# Designing an antibody against the acyl carrier protein AcpP

A helical leucine, flanked by aspartates and a serine, marks the site on AcpP addressed here. AcpP is the small, acidic protein that carries growing acyl chains in bacterial fatty acid synthesis. Every structure and outcome below came from computed predictions, and no affinity was measured.

Target sequence: MSDIAERVKKIVIDHLGVDAEKVSEGASFIDDLGADSLDTVELVMAFEEEFGVEIPDDAADSILTVGDAVKFIEKAQA

Starting antibody Fv: VH: EVQLQESGPSLVKPSQTLSLTCSVTGDSITSGLWNWIRKFPGNKLEYMGYIIYGGITGYNPSLESRISITRDTSKNQYYLQLNSVTTEDTATYFCARTGRHSSLAYWGQGTTLTVSS VL: QAVVTQESALTTSPGETVTLTCRSSTGAITDGHRVNWVQEKPDHLFTGLIGGGGNRVPGVPARFSGSLIGDKAALTITGAQTEDEAIYFCALWYNDLFVFGGGTKLTVL

Predicted structure:
């Protein structure tokens, strides 16, 4: 598991208060992890702050799973 | 520091459309959840709705047939449109930002709208 | 639709501890409701005090604290001051929208 993936998972666990074993890369923030509209906004803000990246509106729309977040951040930092 | 400022007409006639602007400085409206809230005479607050990234909105069901919230990220502004107003829409209208910890931390100063013939 | 109920008015004195409460018609208030407390001073000056999980908004004095007590949410002011005279609203995040209480007028004499 990459450093980015571990850090993304930690943010998700801390913000959503979910068990670590539920936070797989295929896990949907809304459907699997119970995020609502406020959670998704706060997660995007937390990812931008942690990784020093800007997540544009259209990219934020496409970030639906933990793996989606990891892929975006890996590409933005490459 | 985030600052919000409402602007728009102070008087609108029944059956017309209310249009308000919230101008934001100190942060980008692409981050956070951006609210419209109104306060009626008699101290009752009503949550009207929000806009977030991608232009995604949520509306109070009681207003859903009449309300539209939009934004212009290049101007760092978001907007309220309320169609077919009546005197019951007379209120002070606020924009507010919801950020970290789901907090309604920052509010505009409010703009008072009177609906009268 | 949820109805959120608060005391209409409370009176306290400087230095005293006062607790304002907030309850929901739909049942117990939980962390998922992201209880907010906001303060209104004249004229229409709204300031957020407490966000979800009882987190104090930066810059808000430490005498303000938010908690869940039984089925209710509570705002506690420990050592009330005269400038705390205001109207206090709670708001719950319910069905993807905030729902406000009726507000509590706090008088500090």

Residues are numbered sequentially along each chain, without an antibody numbering scheme. In the starting model, the target's Leu38 lay against heavy-chain Leu33, Thr98 and Ser102 and light-chain Arg34 and Trp93. Nearby, antibody arginines paired with the target's Asp36, Asp39, Glu49 and Asp57. Each variant was compared with its parent, the best design up to that point.

## 1. Heavy-chain S31D

S31D, in CDR-H1, was predicted to be tolerated. Serine had only grazed the target's Met45, whereas aspartate brought a negative charge near its Glu48. Any repulsion apparently cost little at this peripheral position. The parent was kept.

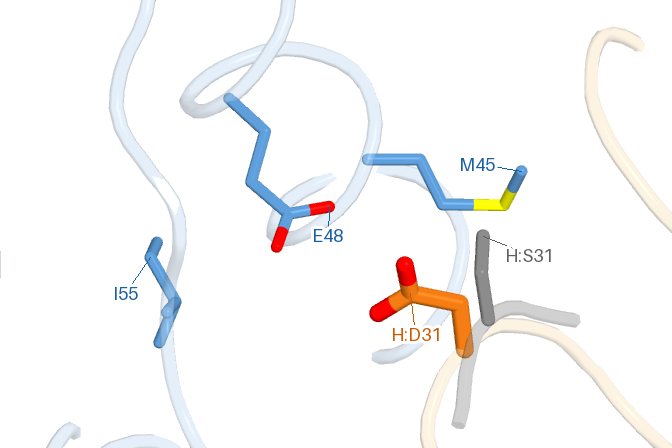
Heavy-chain S31D near Met45, Glu48 and Ile55, with the old side chain gray, the new one orange and target residues blue. These views use one predicted model apiece and draw its polar contacts as dashes; the description keeps to bonds found in a majority of the models.

## 2. Heavy-chain T30N

The prediction for T30N was essentially unchanged, and the parent stayed. Threonine had packed against the target's Asp57, while asparagine only brushed Ile55 and Asp57, suggesting that this CDR-H1 contact contributed little.

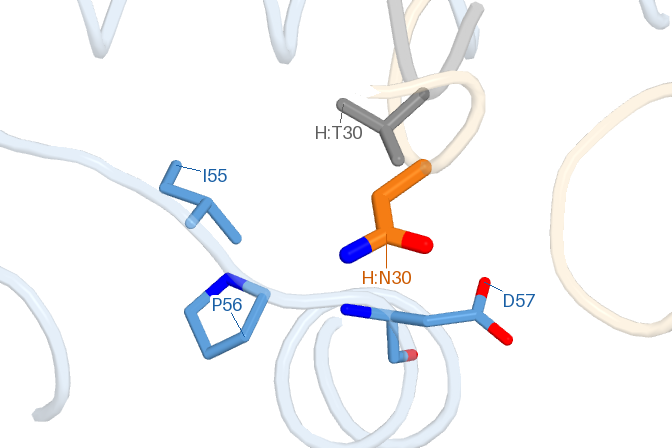
Heavy-chain T30N beside target Ile55, Pro56 and Asp57.

## 3. Light-chain W93I

W93I was predicted to be severely damaging and was discarded. The CDR-L3 tryptophan had hydrogen-bonded to the target's Asp36 and packed against Leu38. Isoleucine lacks both the donor and the broad ring, which may explain why no reliable binding arrangement emerged.

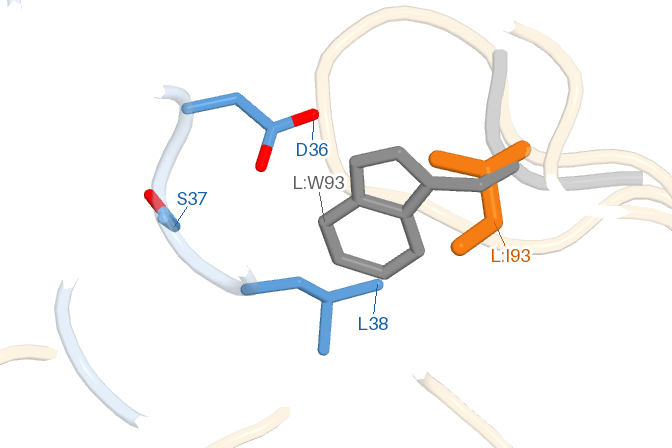
Light-chain W93I laid onto the parent's pose, with target Asp36, Ser37 and Leu38.

## 4. Light-chain W93Y

W93Y was predicted to weaken binding greatly and was dropped. The variant could not be placed confidently on AcpP. Tyrosine has a ring and a donor, but probably could not reproduce the geometry with which tryptophan reached both Asp36 and Leu38.

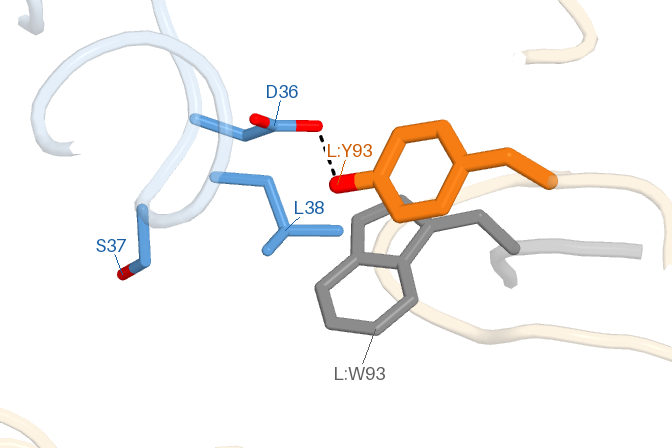
Light-chain W93Y near target Asp36, Ser37 and Leu38.

## 5. Heavy-chain T98G

T98G, in CDR-H3, was predicted to be damaging, so threonine remained. Glycine gave up the packing against the target's Leu38, presumably leaving a gap and a looser loop. A new contact between heavy-chain Ile52 and target Ser37 did not compensate.

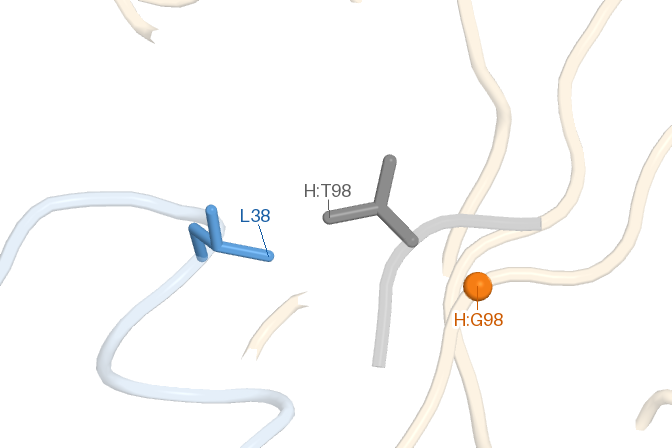
Heavy-chain T98G beside target Leu38.

## 6. Heavy-chain S102V

A large loss of binding was predicted for S102V, which was rejected. The CDR-H3 serine had rested against the target's Leu38, but with valine the complex became uncertain. Although valine might seem a natural partner for leucine, the position may have needed something small and polar.

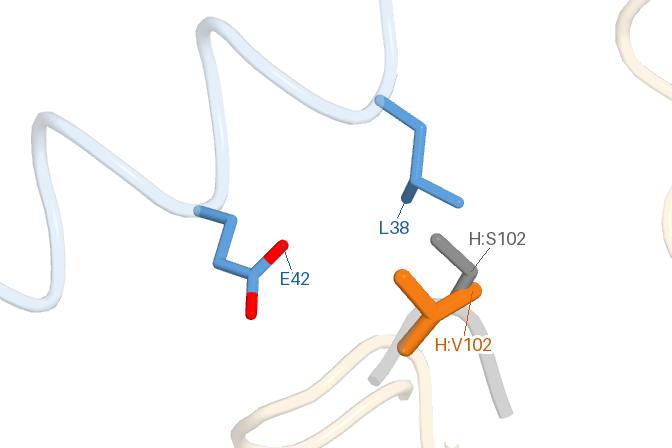
Heavy-chain S102V with target Leu38 and Glu42.

## 7. Heavy-chain S102R

S102R was predicted to be highly damaging and was set aside. No dependable model of the complex emerged, despite the target carboxylates nearby. As with valine, the space beside Leu38 plausibly could not accommodate more than serine.

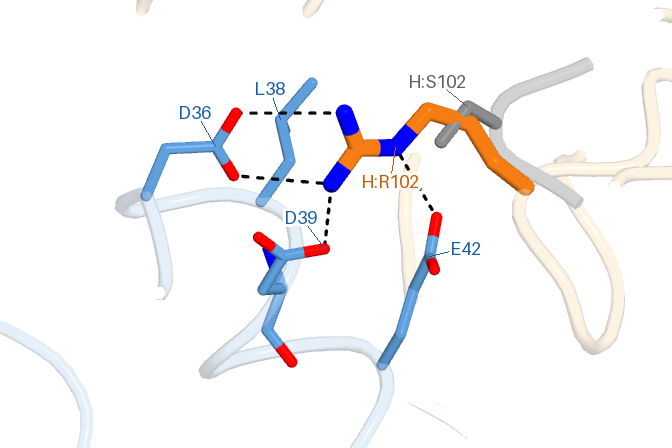
Heavy-chain S102R among target Asp36, Leu38, Asp39 and Glu42.

## 8. Heavy-chain Y50N

Y50N was predicted to be tolerated, without displacing the parent. The CDR-H2 tyrosine had hydrogen-bonded to the target's Ser37, and the shorter asparagine made no lasting contact. That bond therefore appeared dispensable.

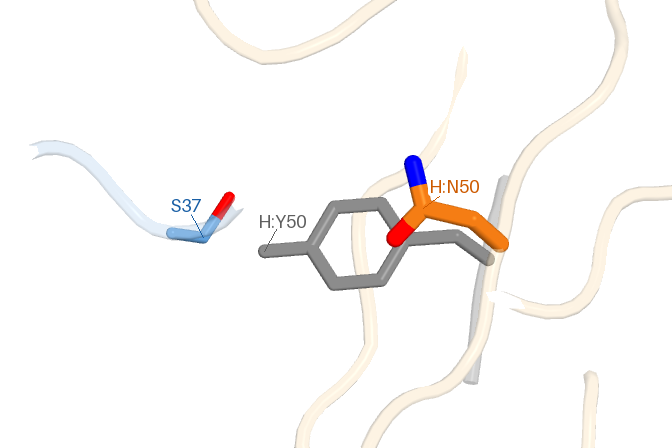
Heavy-chain Y50N near target Ser37.

## 9. Heavy-chain Y53H

Y53H was predicted to strengthen binding, and this variant became the parent. Histidine preserved the CDR-H2 hydrogen bond to the target's Thr40 and the packing against Ala60, but lost Val41. Neighboring heavy-chain Ile52 gained contact with Ser37. The loop may have settled differently, though these contacts did not clearly explain the gain.

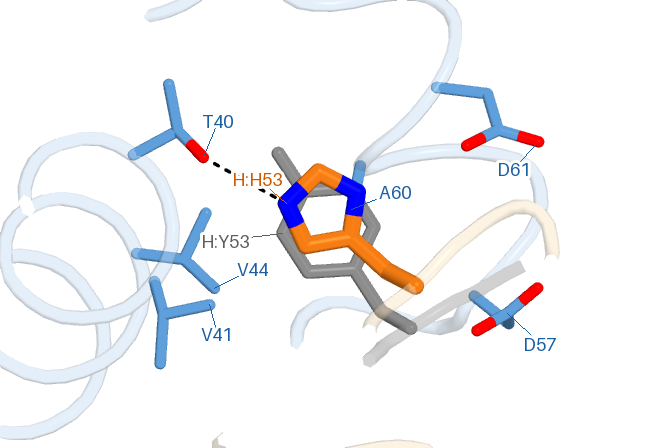
Heavy-chain Y53H with target Thr40, Val41, Val44, Asp57, Ala60 and Asp61.

## 10. Light-chain W93Y

In the new parent, W93Y was predicted to weaken binding, and tryptophan was retained. This time the model showed tyrosine packing against the target's Leu38 but missing the hydrogen bond to Asp36, supporting a dual role for tryptophan. Heavy-chain His53 also traded its Thr40 hydrogen bond for packing against Thr40 and Val41.

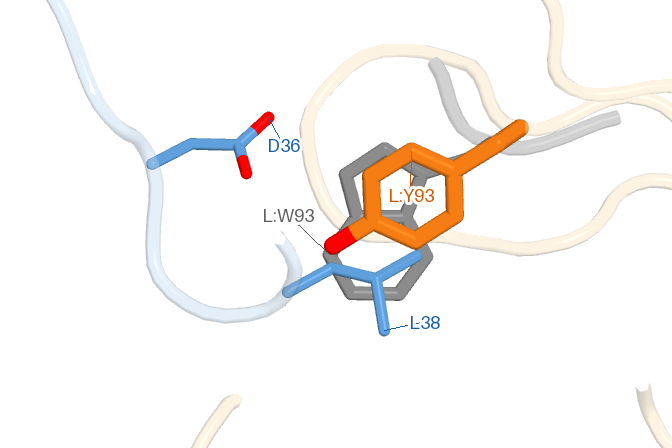
Light-chain W93Y beside target Asp36 and Leu38.

## 11. Heavy-chain T30L + G99Y

Together, T30L + G99Y were predicted to be damaging and were not kept. Leucine maintained the contact with the target's Asp57, and tyrosine packed against Met45, which the CDR-H3 glycine had hardly reached. The contacts offered no explanation, and neither mutation could be blamed individually.

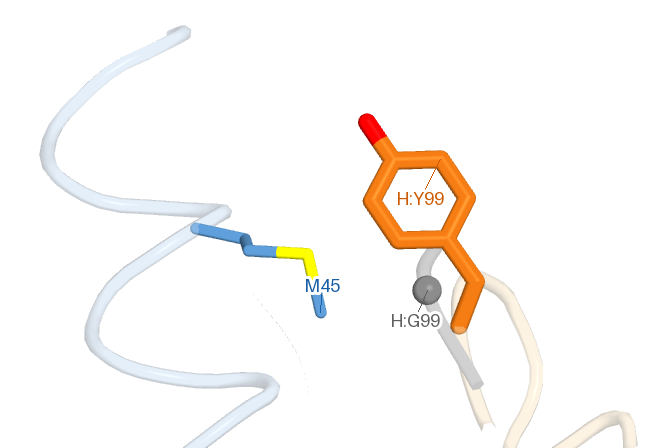
Heavy-chain G99Y beside target Met45.

## 12. Heavy-chain I52V + G54L

The CDR-H2 pair I52V + G54L was predicted to weaken binding sharply and was discarded. Valine kept the target's Val41 but lost Ser37. Leucine packed against Asp61, while glycine's backbone hydrogen bond to Asp57 disappeared, as did the bond from heavy-chain His53 to Thr40. Either mutation might have disturbed the loop's fit.

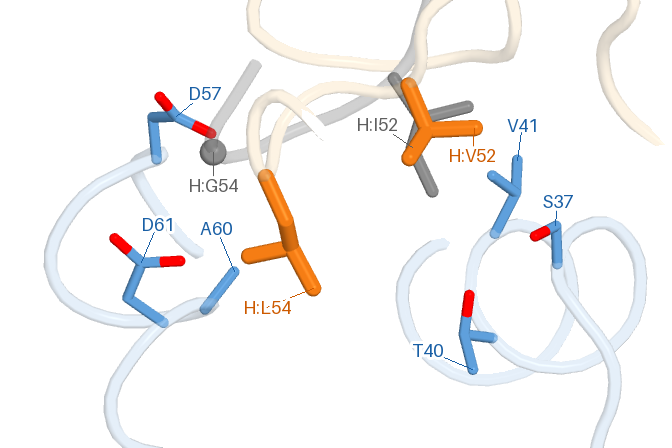
Heavy-chain I52V + G54L with target Ser37, Thr40, Val41, Asp57, Ala60 and Asp61.

## 13. Light-chain F98L

F98L, in CDR-L3, was predicted to be damaging, and the parent stood. Phenylalanine had only skimmed the target's Leu38, and leucine made no persistent contact. However, heavy-chain Ser102 lost its hydrogen bonds to Glu42, and light-chain Trp93 lost its bond to Asp36. The phenyl ring probably helped position these residues.

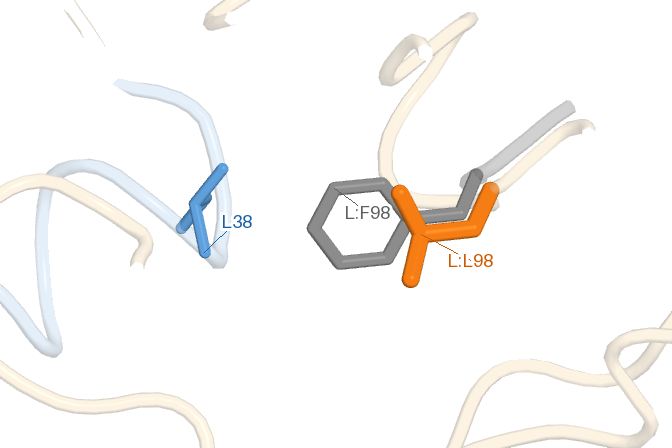
Light-chain F98L near target Leu38.

## 14. Heavy-chain G54H + G99L

Much weaker binding was predicted for G54H + G99L, so both glycines remained. Histidine packed against and hydrogen-bonded to the target's Asp61, but the backbone bond to Asp57 was lost. Leucine, like glycine, scarcely reached Met45. Both variants replacing Gly54 had lost the Asp57 bond, a suggestive pattern, although each carried a second mutation.

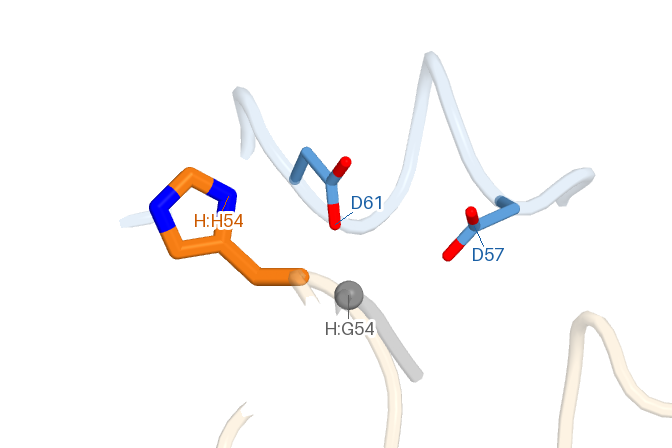
Heavy-chain G54H with target Asp57 and Asp61.

## 15. Heavy-chain L33M

L33M was predicted to be advantageous and was carried forward. The longer, flexible methionine in CDR-H1 retained contact with the target's Leu38 and also reached Ser37. Light-chain Asp96 no longer sat close to the like-charged Asp36. Either difference could have helped in this parent.

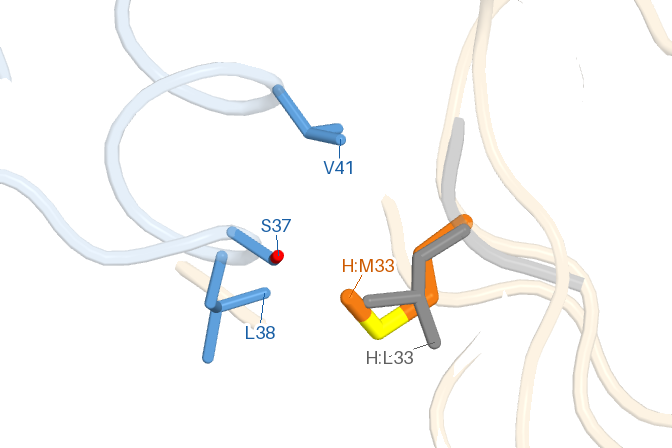
Heavy-chain L33M against target Ser37, Leu38 and Val41.

## 16. Heavy-chain I56R + light-chain H33R

I56R + H33R was predicted to strengthen binding, and both mutations entered the parent. In CDR-H2, Ile56 had only grazed the target's Ser37, whereas arginine formed a salt bridge with Asp61. In CDR-L1, His33 had made no stable contact. Its replacement paired with the target's Asp39, packed against His15 and Leu16, and hydrogen-bonded to their backbone.

Heavy-chain Ile52 lost Ser37, light-chain Phe98 packed against Leu38 while light-chain Arg34 ceased to, and light-chain Asp96 again approached Asp36. Long, positive side chains plausibly suited the site's acidic rim, but their separate contributions were unresolved.

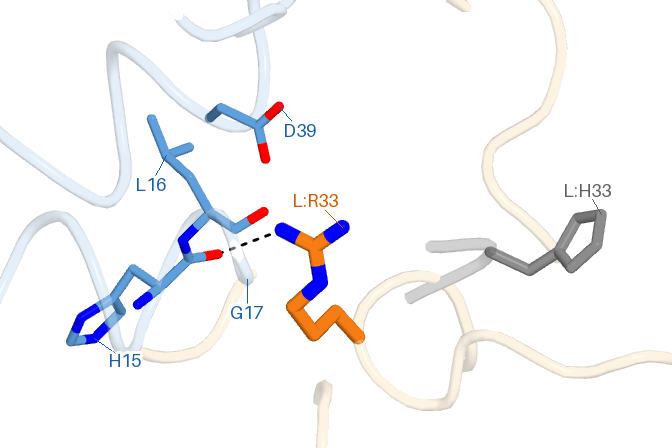
Light-chain H33R with target His15, Leu16, Gly17 and Asp39, the old binder laid onto the new pose.

## 17. Heavy-chain M33L

The reversion M33L was predicted to be tolerated, and methionine stayed. Leucine kept the target's Leu38 and Val41 but lost Ser37, while light-chain Phe98 lost its packing against Leu38. Methionine's earlier advantage apparently depended on the surrounding sequence.

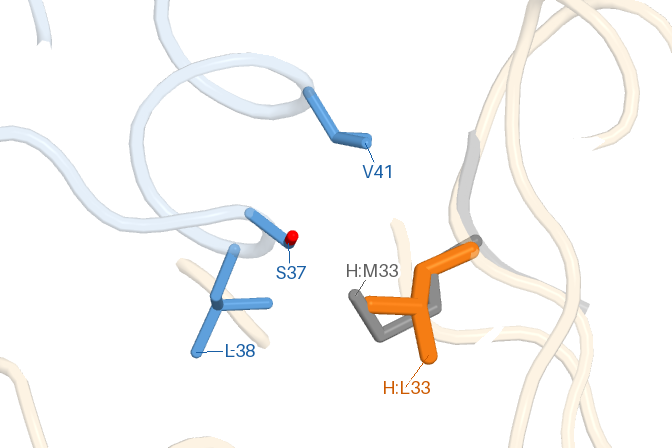
Heavy-chain M33L against target Ser37, Leu38 and Val41.

## 18. Heavy-chain H53Y

H53Y left predicted binding about the same, so histidine was retained. Both rings packed against the target's Thr40, Val41, Ala60 and Asp61. Tyrosine added a hydrogen bond to Thr40, while heavy-chain Met33 lost Val41. In this background, either ring seemed to serve.

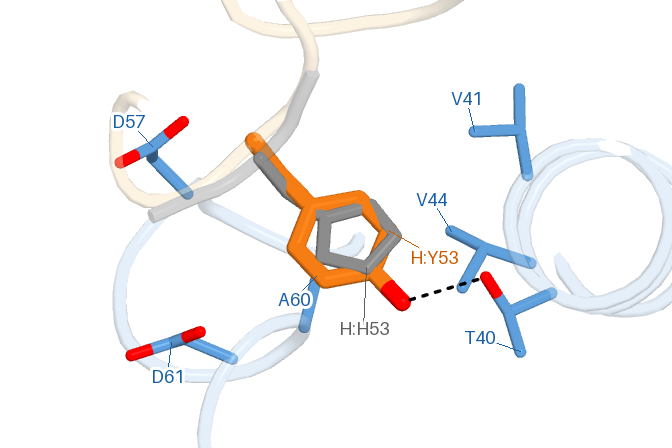
Heavy-chain H53Y with target Thr40, Val41, Val44, Asp57, Ala60 and Asp61.

## The final design and what AcpP asks of a binder

Variant 16 was the best overall, combining heavy-chain L33M + Y53H + I56R with light-chain H33R. Its interface was modelled with confidence, and it was predicted to bind far more strongly than the starting antibody.

Final sequence: VH: EVQLQESGPSLVKPSQTLSLTCSVTGDSITSGMWNWIRKFPGNKLEYMGYIIHGGRTGYNPSLESRISITRDTSKNQYYLQLNSVTTEDTATYFCARTGRHSSLAYWGQGTTLTVSS VL: QAVVTQESALTTSPGETVTLTCRSSTGAITDGRRVNWVQEKPDHLFTGLIGGGGNRVPGVPARFSGSLIGDKAALTITGAQTEDEAIYFCALWYNDLFVFGGGTKLTVL

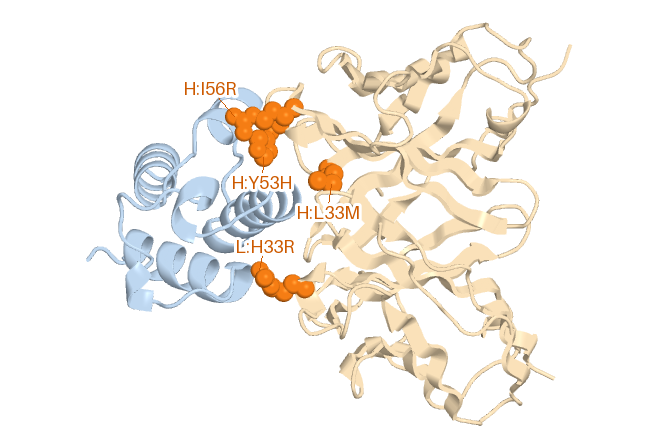
The final complex, with AcpP pale blue, the antibody pale orange and side chains that differ from the start as orange spheres.

The predictions favored a close fit around the target's Leu38. This called for light-chain Trp93, able to pack and donate a hydrogen bond to Asp36, together with light-chain Phe98, a small serine at heavy-chain 102 and threonine over glycine at heavy-chain 98. Methionine or leucine served at heavy-chain 33, and histidine or tyrosine at heavy-chain 53 covered the target's Thr40, Val41 and Ala60.

Around this core, the models favored arginines facing the target's carboxylates: light-chain 33 and 34 toward Asp39 and Asp36, and heavy-chain 56, 71 and 100 toward Asp61, Asp57 and Glu42 with Glu49, respectively. None of these arginines was tested alone. Heavy-chain 30, 31 and 50 tolerated the polar replacements tried singly.

The predictions argued against shrinking light-chain Trp93 or Phe98 and against enlarging heavy-chain Ser102, even with a positive charge. More tentatively, since the evidence came from paired mutations, they favored leaving heavy-chain Gly54 and Gly99 free of bulky side chains.